Changing an antibody Fv against a Thermus DUF6883 protein

The starting design is an antibody Fv, with heavy and light variable domains, set against a sheet and neighboring loops of a DUF6883 domain-containing protein from Thermus.

Target, possibly one domain of the protein: MALGFSPEAPEALEEALLRHTEEAEEVARRPGFLGQGLVLVLRGPLRGPRREVLLQSVWYLEEEGAAARLVTAYPWRGR

Starting design: VH: DVQLQESGPGLVKPSQSLSLTCTVTGYSITSEGLYNWIRQFPGNKLEWMGYIDYDGILIYNPSLKSRISITRDTSKNQFFLQLNSVTTEDTATYYCAIVIDSTLYWGQGTLVTVSA VL: DIVLTQSPTIMSVSPGEKVTLTCSASSSIGSNYLYWYQQKPGSSPKVWIYSASNLASGVPARFSGSGSGTSYSLTISSMEAEDAASYFCLQDANYLPTFGGGTKLELK

In silico complex, binder last:
Amino acid sequence: MALGFSPEAPEALEEALLRHTEEAEEVARRPGFLGQGLVLVLRGPLRGPRREVLLQSVWYLEEEGAAARLVTAYPWRGR
Amino acid sequence: DVQLQESGPGLVKPSQSLSLTCTVTGYSITSEGLYNWIRQFPGNKLEWMGYIDYDGILIYNPSLKSRISITRDTSKNQFFLQLNSVTTEDTATYYCAIVIDSTLYWGQGTLVTVSA
Amino acid sequence: DIVLTQSPTIMSVSPGEKVTLTCSASSSIGSNYLYWYQQKPGSSPKVWIYSASNLASGVPARFSGSGSGTSYSLTISSMEAEDAASYFCLQDANYLPTFGGGTKLELK
Repeated sequence: MALGFSPEAPEALEEALLRHTEEAEEVARRPGFLGQGLVLVLRGPLRGPRREVLLQSVWYLEEEGAAARLVTAYPWRGR
Repeated sequence: DVQLQESGPGLVKPSQSLSLTCTVTGYSITSEGLYNWIRQFPGNKLEWMGYIDYDGILIYNPSLKSRISITRDTSKNQFFLQLNSVTTEDTATYYCAIVIDSTLYWGQGTLVTVSA
Repeated sequence: DIVLTQSPTIMSVSPGEKVTLTCSASSSIGSNYLYWYQQKPGSSPKVWIYSASNLASGVPARFSGSGSGTSYSLTISSMEAEDAASYFCLQDANYLPTFGGGTKLELK
């Protein structure tokens, strides 16, 4: 909403998230909960139609090289 | 030999915040590992709440995301749970737990009752 | 998230009887991501079986695990008094670990 994304046009958010993943810095890489899978933490801009924010996003892969699935994302406040 | 001990108030009123401390001995919380909170409801159902990792990265259960905060004090070798806006449905035994090398080490658990 | 269903909630079994506990998943999971925990009253859960079929250290050989996809089971070939406990399945096939509701196994 504050970024300008419409819930009726989810493709714009999906494209912005893909661009985020391409521009973001990997800030952490961890095994999943009991050592299974891979958790990646990315930090970088998410650009909406109106404005951008610094986003931290968390992704899960069943194994290295598998398709990543977005777990959560939130504005990164830093510090 | 890692040991975990939960501490905090056993009784909390509805709409207030639940705050717990996990004190860790025998392992530094800056060492590789995942530092978790897990709760067990009356009737034995278990729920993973979230963790803070050794670099301070947070992952929360989505069902709790708006209410939960996990923090740590590395100088005291402690990590903390705060759960806001509690109701009687948050009554549970709360465990801290550490994943080290794919092994889950559990604390002893502490009962927190939410009651007016 | 993936829901694990264990039924019945309580099972009473005579000494020496074969016990089968079941765990059903709401969607298919890999067996590597399925665990069983044993919990006795007043104690925290202990890992009992990992990767659906591998016994944790110290677990008696009368226990076994099996299953795949959405259907998993824990079997005790011959019930002993010390086996009376609650048994929980756990999955960590994604970032969100979830537990079954548990089955309390009682000695008849």

Numbering is sequential along each chain. Every complex here is a model, and every binding outcome is a prediction drawn from such models, not a measurement.

Target F33 lies among heavy L34, W48 and V99 and light D92 and P97, while target L34 meets heavy V99 and light Y35 and D92. Heavy D53 and D55 form salt bridges with target R30. Along the target's strands, heavy I57 touches V41, heavy I59 touches V58, and light Y95 touches Y60 and V71. Light N32 and Y33 reach target Q36.

Each variant is built on and compared with the incumbent, the best design so far.

1. Heavy D53, in CDR-H2, forms a salt bridge with target R30. What does D53R do? Result: It is predicted to impair binding, and the model finds no reliable pose. Like charges probably repel where opposite charges had paired.

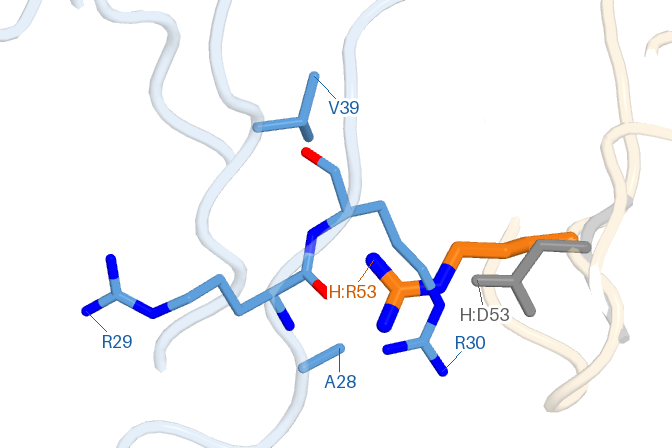
Heavy D53R near target R29 and R30, with the old side chain gray, the new one orange and the target's residues blue. These views use one predicted model apiece and draw its polar contacts as dashes; some don't hold up in repeat predictions, and the text doesn't count them.

2. Heavy T103, in CDR-H3, has no consistent contact with the target. How does T103L fare? Result: Predicted binding is essentially unchanged, and the incumbent stays. Leucine makes no lasting contact either, which may explain the indifference, although light N32 loses its backbone hydrogen bond to target Q36.

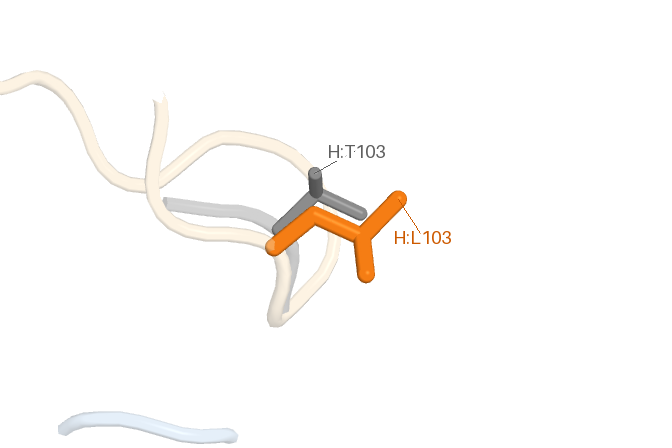
Heavy T103L, with no target residue near enough to draw.

3. Heavy L34, in CDR-H1, rests against target F33. What follows from heavy L34F? Result: The variant is less likely to bind, by the model, and has no dependable placement. A rigid ring may be too bulky for the space leucine fills.

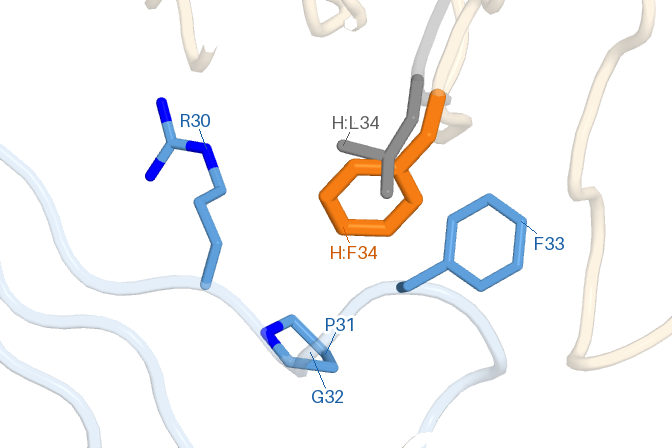
Heavy L34F near target G32 and F33.

4. Light D92, in CDR-L3, touches target F33 and L34 and hydrogen-bonds to the latter's backbone. What is the effect of D92R? Result: The change is computed to be unfavorable, leaving the pose uncertain. A long, positive side chain probably fits poorly against this hydrophobic loop.

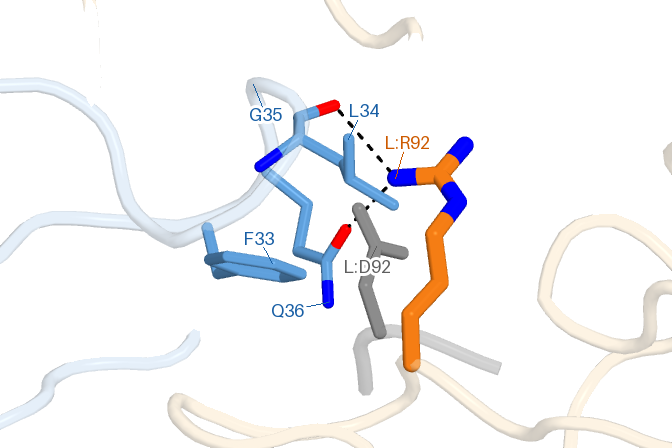
Light D92R beside target F33, L34 and Q36.

5. Light Y95, in CDR-L3, lies against target Y60 and V71. What happens with Y95R? Result: The variant is predicted to bind more weakly, with no trustworthy pose. Arginine removes the aromatic ring and may bring unwelcome positive charge near the target's arginines.

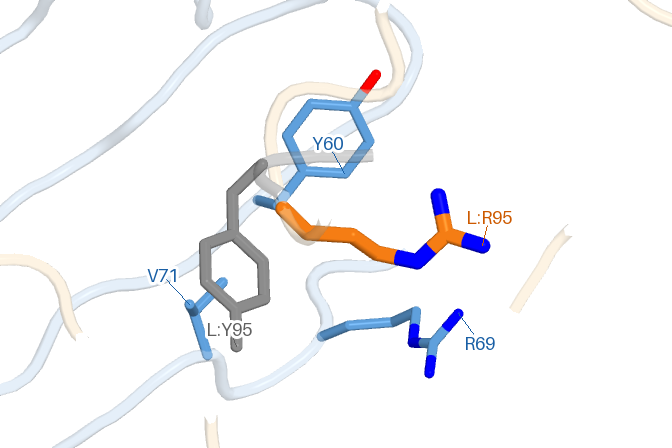
Light Y95R with target Y60, R69 and V71.

6. Light N94 only grazes target Y60 and R69, while light Y95 rests on target Y60 and V71. How does N94F/Y95D fare? Result: The pair is predicted to improve binding and becomes the incumbent. Light F94 settles against target Y60 and R69. Light D95 forms a salt bridge with target R30, hydrogen-bonds to the target F33 backbone and touches target V39. Heavy Y51 gains packing and a hydrogen bond with target R30, and heavy N36 reaches target F33. Heavy Y54's contact and heavy D55's salt bridge with that arginine are lost. Both the ring and the charge plausibly help, but this variant cannot separate them.

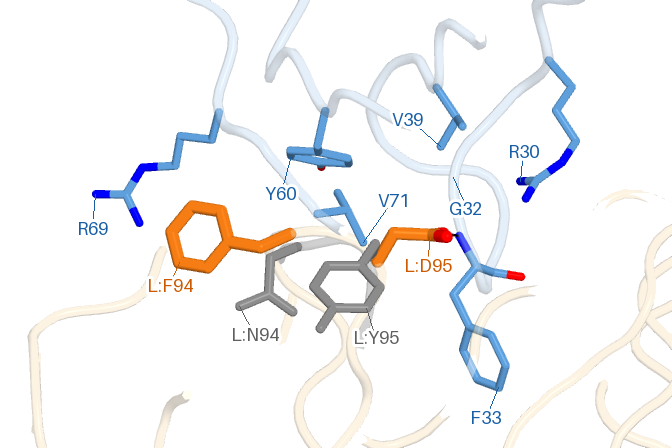
Light N94F/Y95D with target R30, F33, Y60 and R69.

7. Heavy I59, in CDR-H2, now sits against target V71. What does I59W do? Result: It is computed to be strongly unfavorable, and no convincing pose emerges. Tryptophan is probably too large to lie between this loop and the target's sheet.

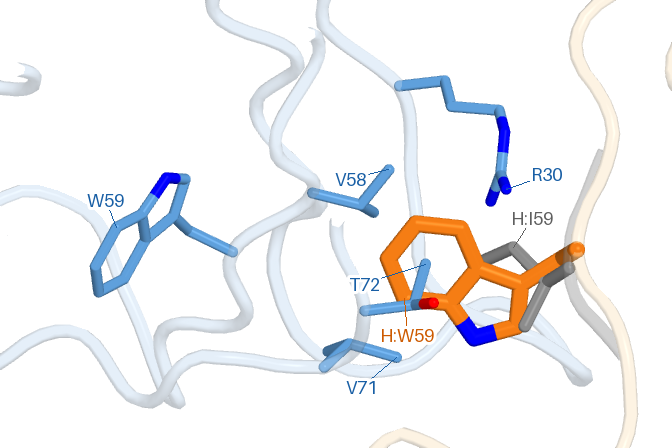
Heavy I59W near target V58 and V71.

8. Light F94 contacts target Y60 and R69, and light L96 contacts target V71. What follows from F94Y/L96I? Result: The model rates binding about the same, so neither change is kept. Both new residues retain those partners, as suits conservative replacements, while heavy S102 loses contact with target L34.

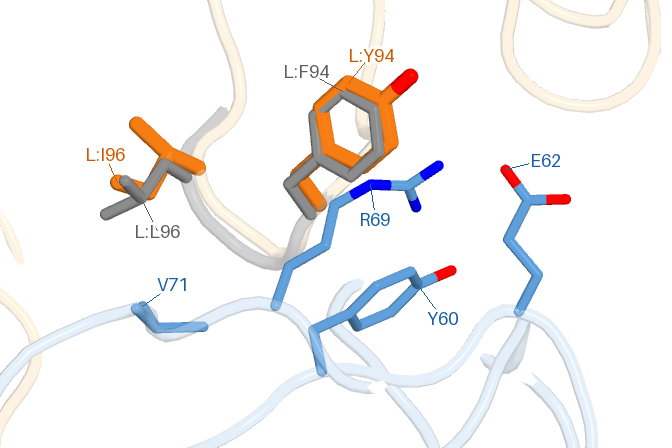
Light F94Y/L96I with target Y60, R69 and V71.

9. Light Y35, in CDR-L1, presses against target L34. What is the effect of Y35M? Result: The variant is much less likely to bind, by the model, and cannot be placed reliably. Flexible methionine may be a poor substitute for a flat ring supporting the target's leucine.

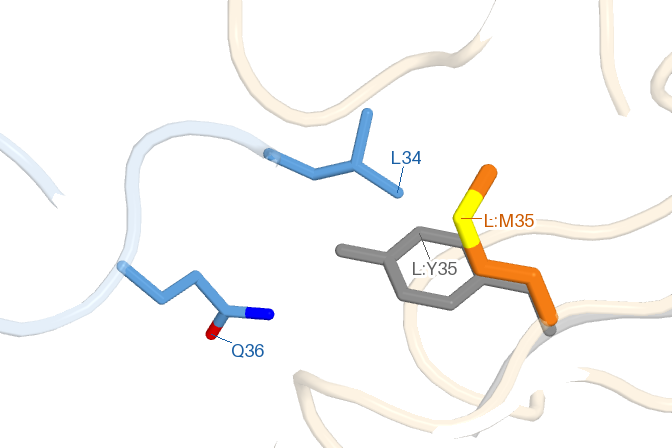
Light Y35M beside target L34 and Q36.

10. Heavy Y51, in CDR-H2, hydrogen-bonds to target R30 and lies against both R30 and F33. Light L90, in CDR-L3, just brushes target L34. What happens with heavy Y51D/light L90F? Result: Binding is predicted to be far weaker, with no secure pose. Losing tyrosine's contacts or crowding by phenylalanine could be responsible, and the pair alone cannot say which.

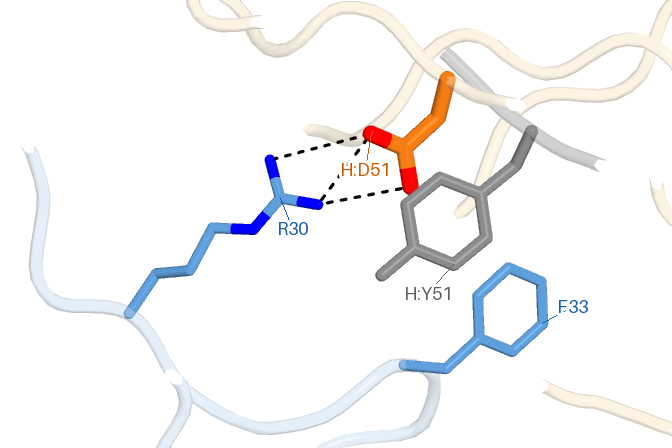
Heavy Y51D with target R30 and F33.

11. Heavy Y51 spans target R30 and F33, and heavy V99, in CDR-H3, touches target F33 and L34. How does Y51R/V99A fare? Result: The pair is predicted to impair binding severely, and the pose is unresolved. Arginine may repel target R30 and alanine may leave a gap, but neither effect is isolated.

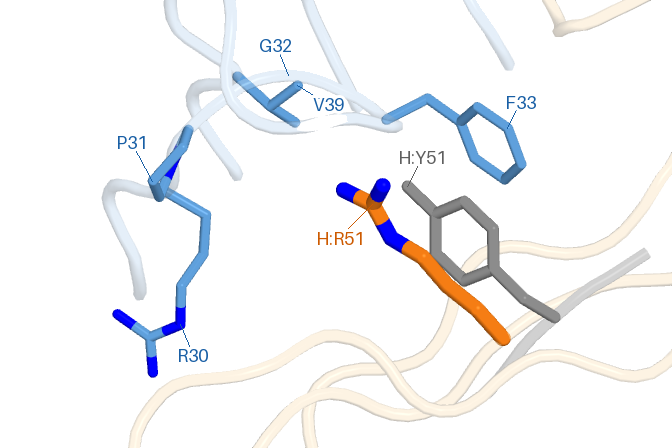
Heavy Y51R near target R30 and F33.

12. Heavy Y51 still holds its contacts with target R30 and F33. What does Y51D do by itself? Result: The change is computed to be highly unfavorable, again without a reliable pose. It is thus enough to cause a large predicted loss without light L90F. Aspartate could in principle pair with arginine, but probably lacks tyrosine's reach and packing surface.

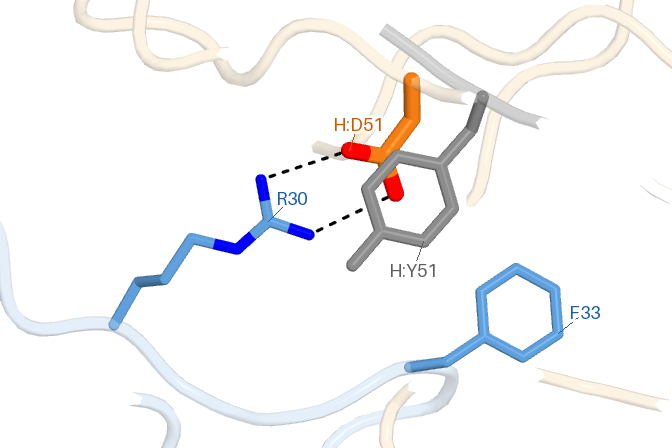
Heavy Y51D alone, with target R30 and F33.

13. Light P97, in CDR-L3, touches target F33. What follows from P97I? Result: The variant is predicted to bind more tightly and becomes the incumbent. Isoleucine keeps that contact. Heavy D53 and Y54 gain packing on target R30, light D95 trades target V39 for G32, and light D92 loses its packing on target L34. A better hydrophobic fit or a freer backbone may let the interface resettle.

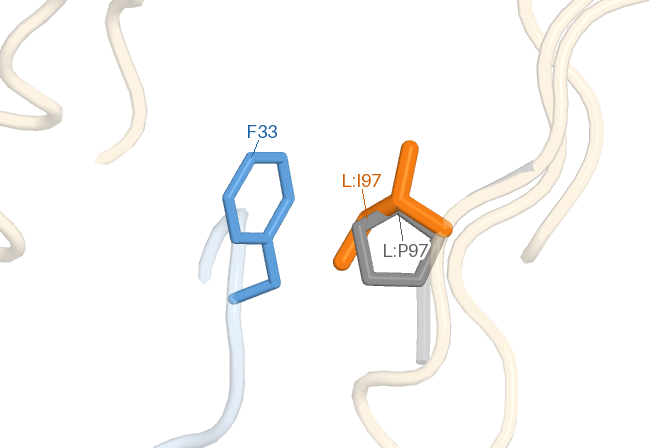
Light P97I beside target F33.

14. Heavy S31, in CDR-H1, makes no lasting target contact. What is the effect of S31R? Result: The change is computed to be neutral and is not kept. Arginine also stays clear of the target, so its charge probably matters little here.

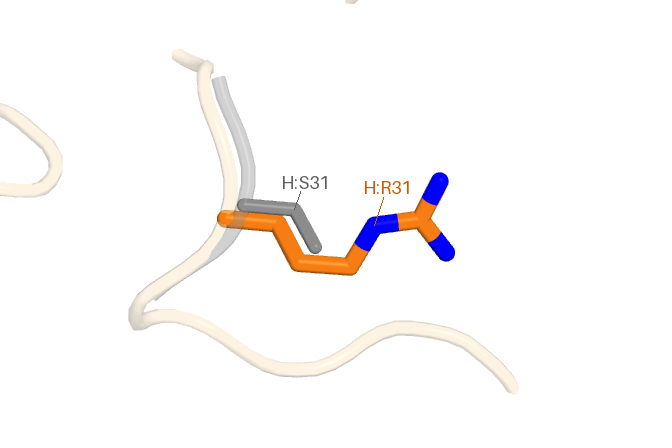
Heavy S31R, with no target residue within drawing range.

15. Light D92 now rests against target F33. What happens with D92S? Result: The variant is more likely to bind, by the model, and takes over as incumbent. Serine keeps the contact, light Y33 gains packing on target Y60, and heavy S102 leaves target L34. Given the earlier loss with arginine, this hydrophobic spot seems to suit a small, uncharged side chain.

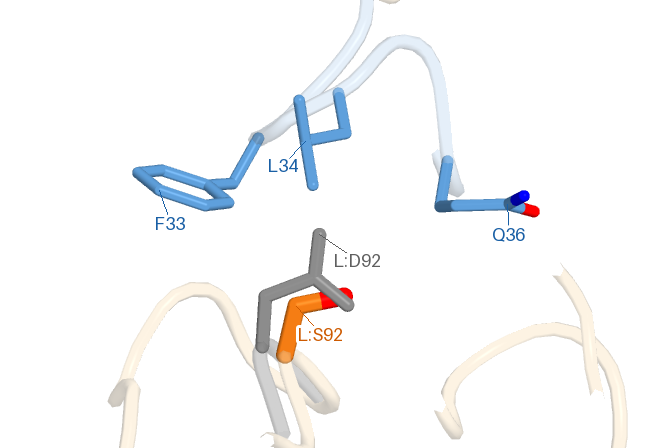
Light D92S with target F33, L34 and Q36.

16. Light D95 forms a salt bridge with target R30, hydrogen-bonds to the target F33 backbone and touches target G32, F33 and Y60. What does D95S do? Result: The variant is predicted to bind much more weakly and has no dependable pose. Serine cannot form the salt bridge and may be too short for the hydrogen bond, suggesting that aspartate contributes in its own right.

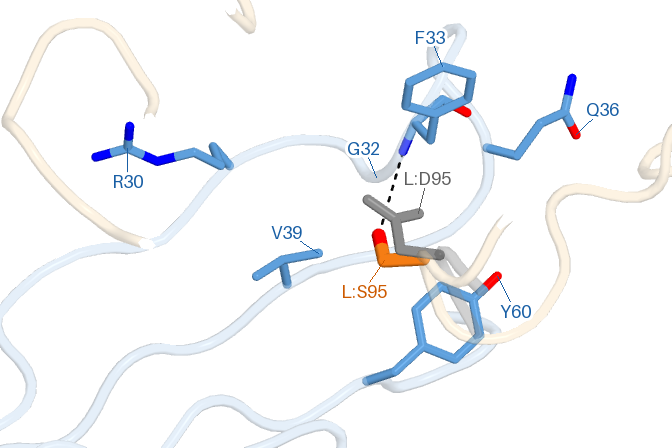
Light D95S near target R30, F33 and Y60.

17. Heavy T103 now skims target L34, and light F94 lies against target Y60 and R69. How does heavy T103N/light F94V fare? Result: The pair is predicted to impair binding. Asparagine still only skims, and valine keeps the same partners, so the contacts do not explain the loss. Valine's smaller surface is a possible cause, but it is not tested alone.

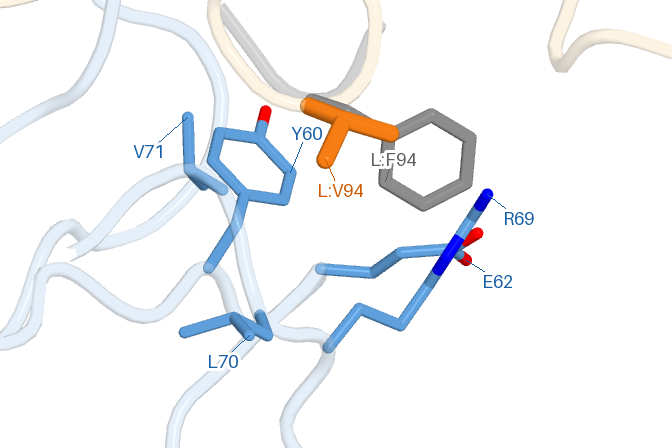
Light F94V with target Y60 and R69.

18. Light D95 still pairs with target R30 and the target F33 backbone. What follows from D95R? Result: By the model, binding is far less likely, and no credible pose remains. Reversing the charge probably turns attraction to target R30 into repulsion, consistent with the earlier loss from Y95R.

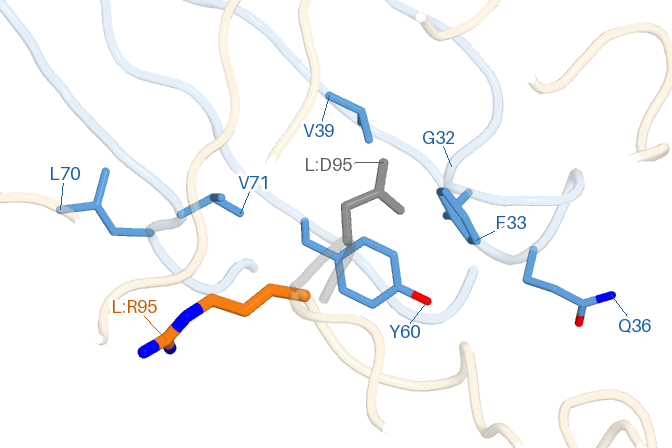
Light D95R near target F33, V39 and Y60.

The best design overall carries light D92S/N94F/Y95D/P97I, all in CDR-L3, with the heavy chain unchanged. It is predicted to bind far more tightly than the start, and its interface is modeled with confidence.

Final design: VH: DVQLQESGPGLVKPSQSLSLTCTVTGYSITSEGLYNWIRQFPGNKLEWMGYIDYDGILIYNPSLKSRISITRDTSKNQFFLQLNSVTTEDTATYYCAIVIDSTLYWGQGTLVTVSA VL: DIVLTQSPTIMSVSPGEKVTLTCSASSSIGSNYLYWYQQKPGSSPKVWIYSASNLASGVPARFSGSGSGTSYSLTISSMEAEDAASYFCLQSAFDLITFGGGTKLELK

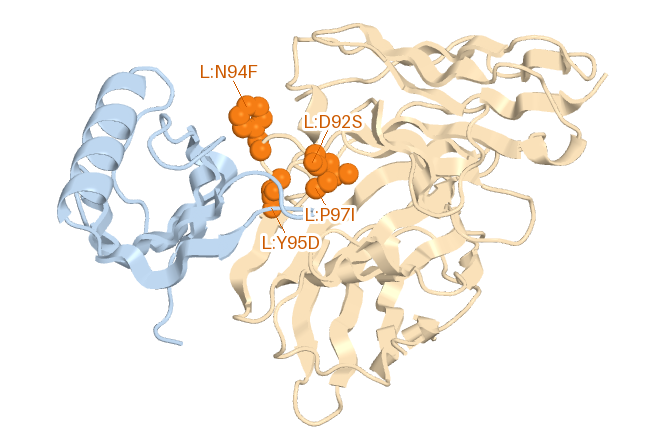
The final complex, with the target pale blue, the binder pale orange and the changed side chains as orange spheres.

Against this target, the predictions favor a close hydrophobic fit around the loop bearing F33 and L34. That means leucine at heavy 34, tyrosine at light 35, isoleucine at light 97 and a small, neutral serine at light 92. Heavy V99 also lines this site, though it is never changed alone.

At target R30, they favor aspartates at heavy 53 and light 95, plus tyrosine at heavy 51 to span R30 and F33. On the target's sheet, they favor aliphatic side chains at heavy 59 and light 96 against V71, and probably an aromatic ring at light 94 against Y60 and R69.

The predictions argue against arginine at heavy 53, light 92 or light 95, and against bulky rings at heavy 34 or 59. They also disfavor trading heavy Y51 for aspartate, light Y35 for methionine or light D95 for serine. Single changes at heavy 31 and 103, which make little or no target contact, bring no predicted gain.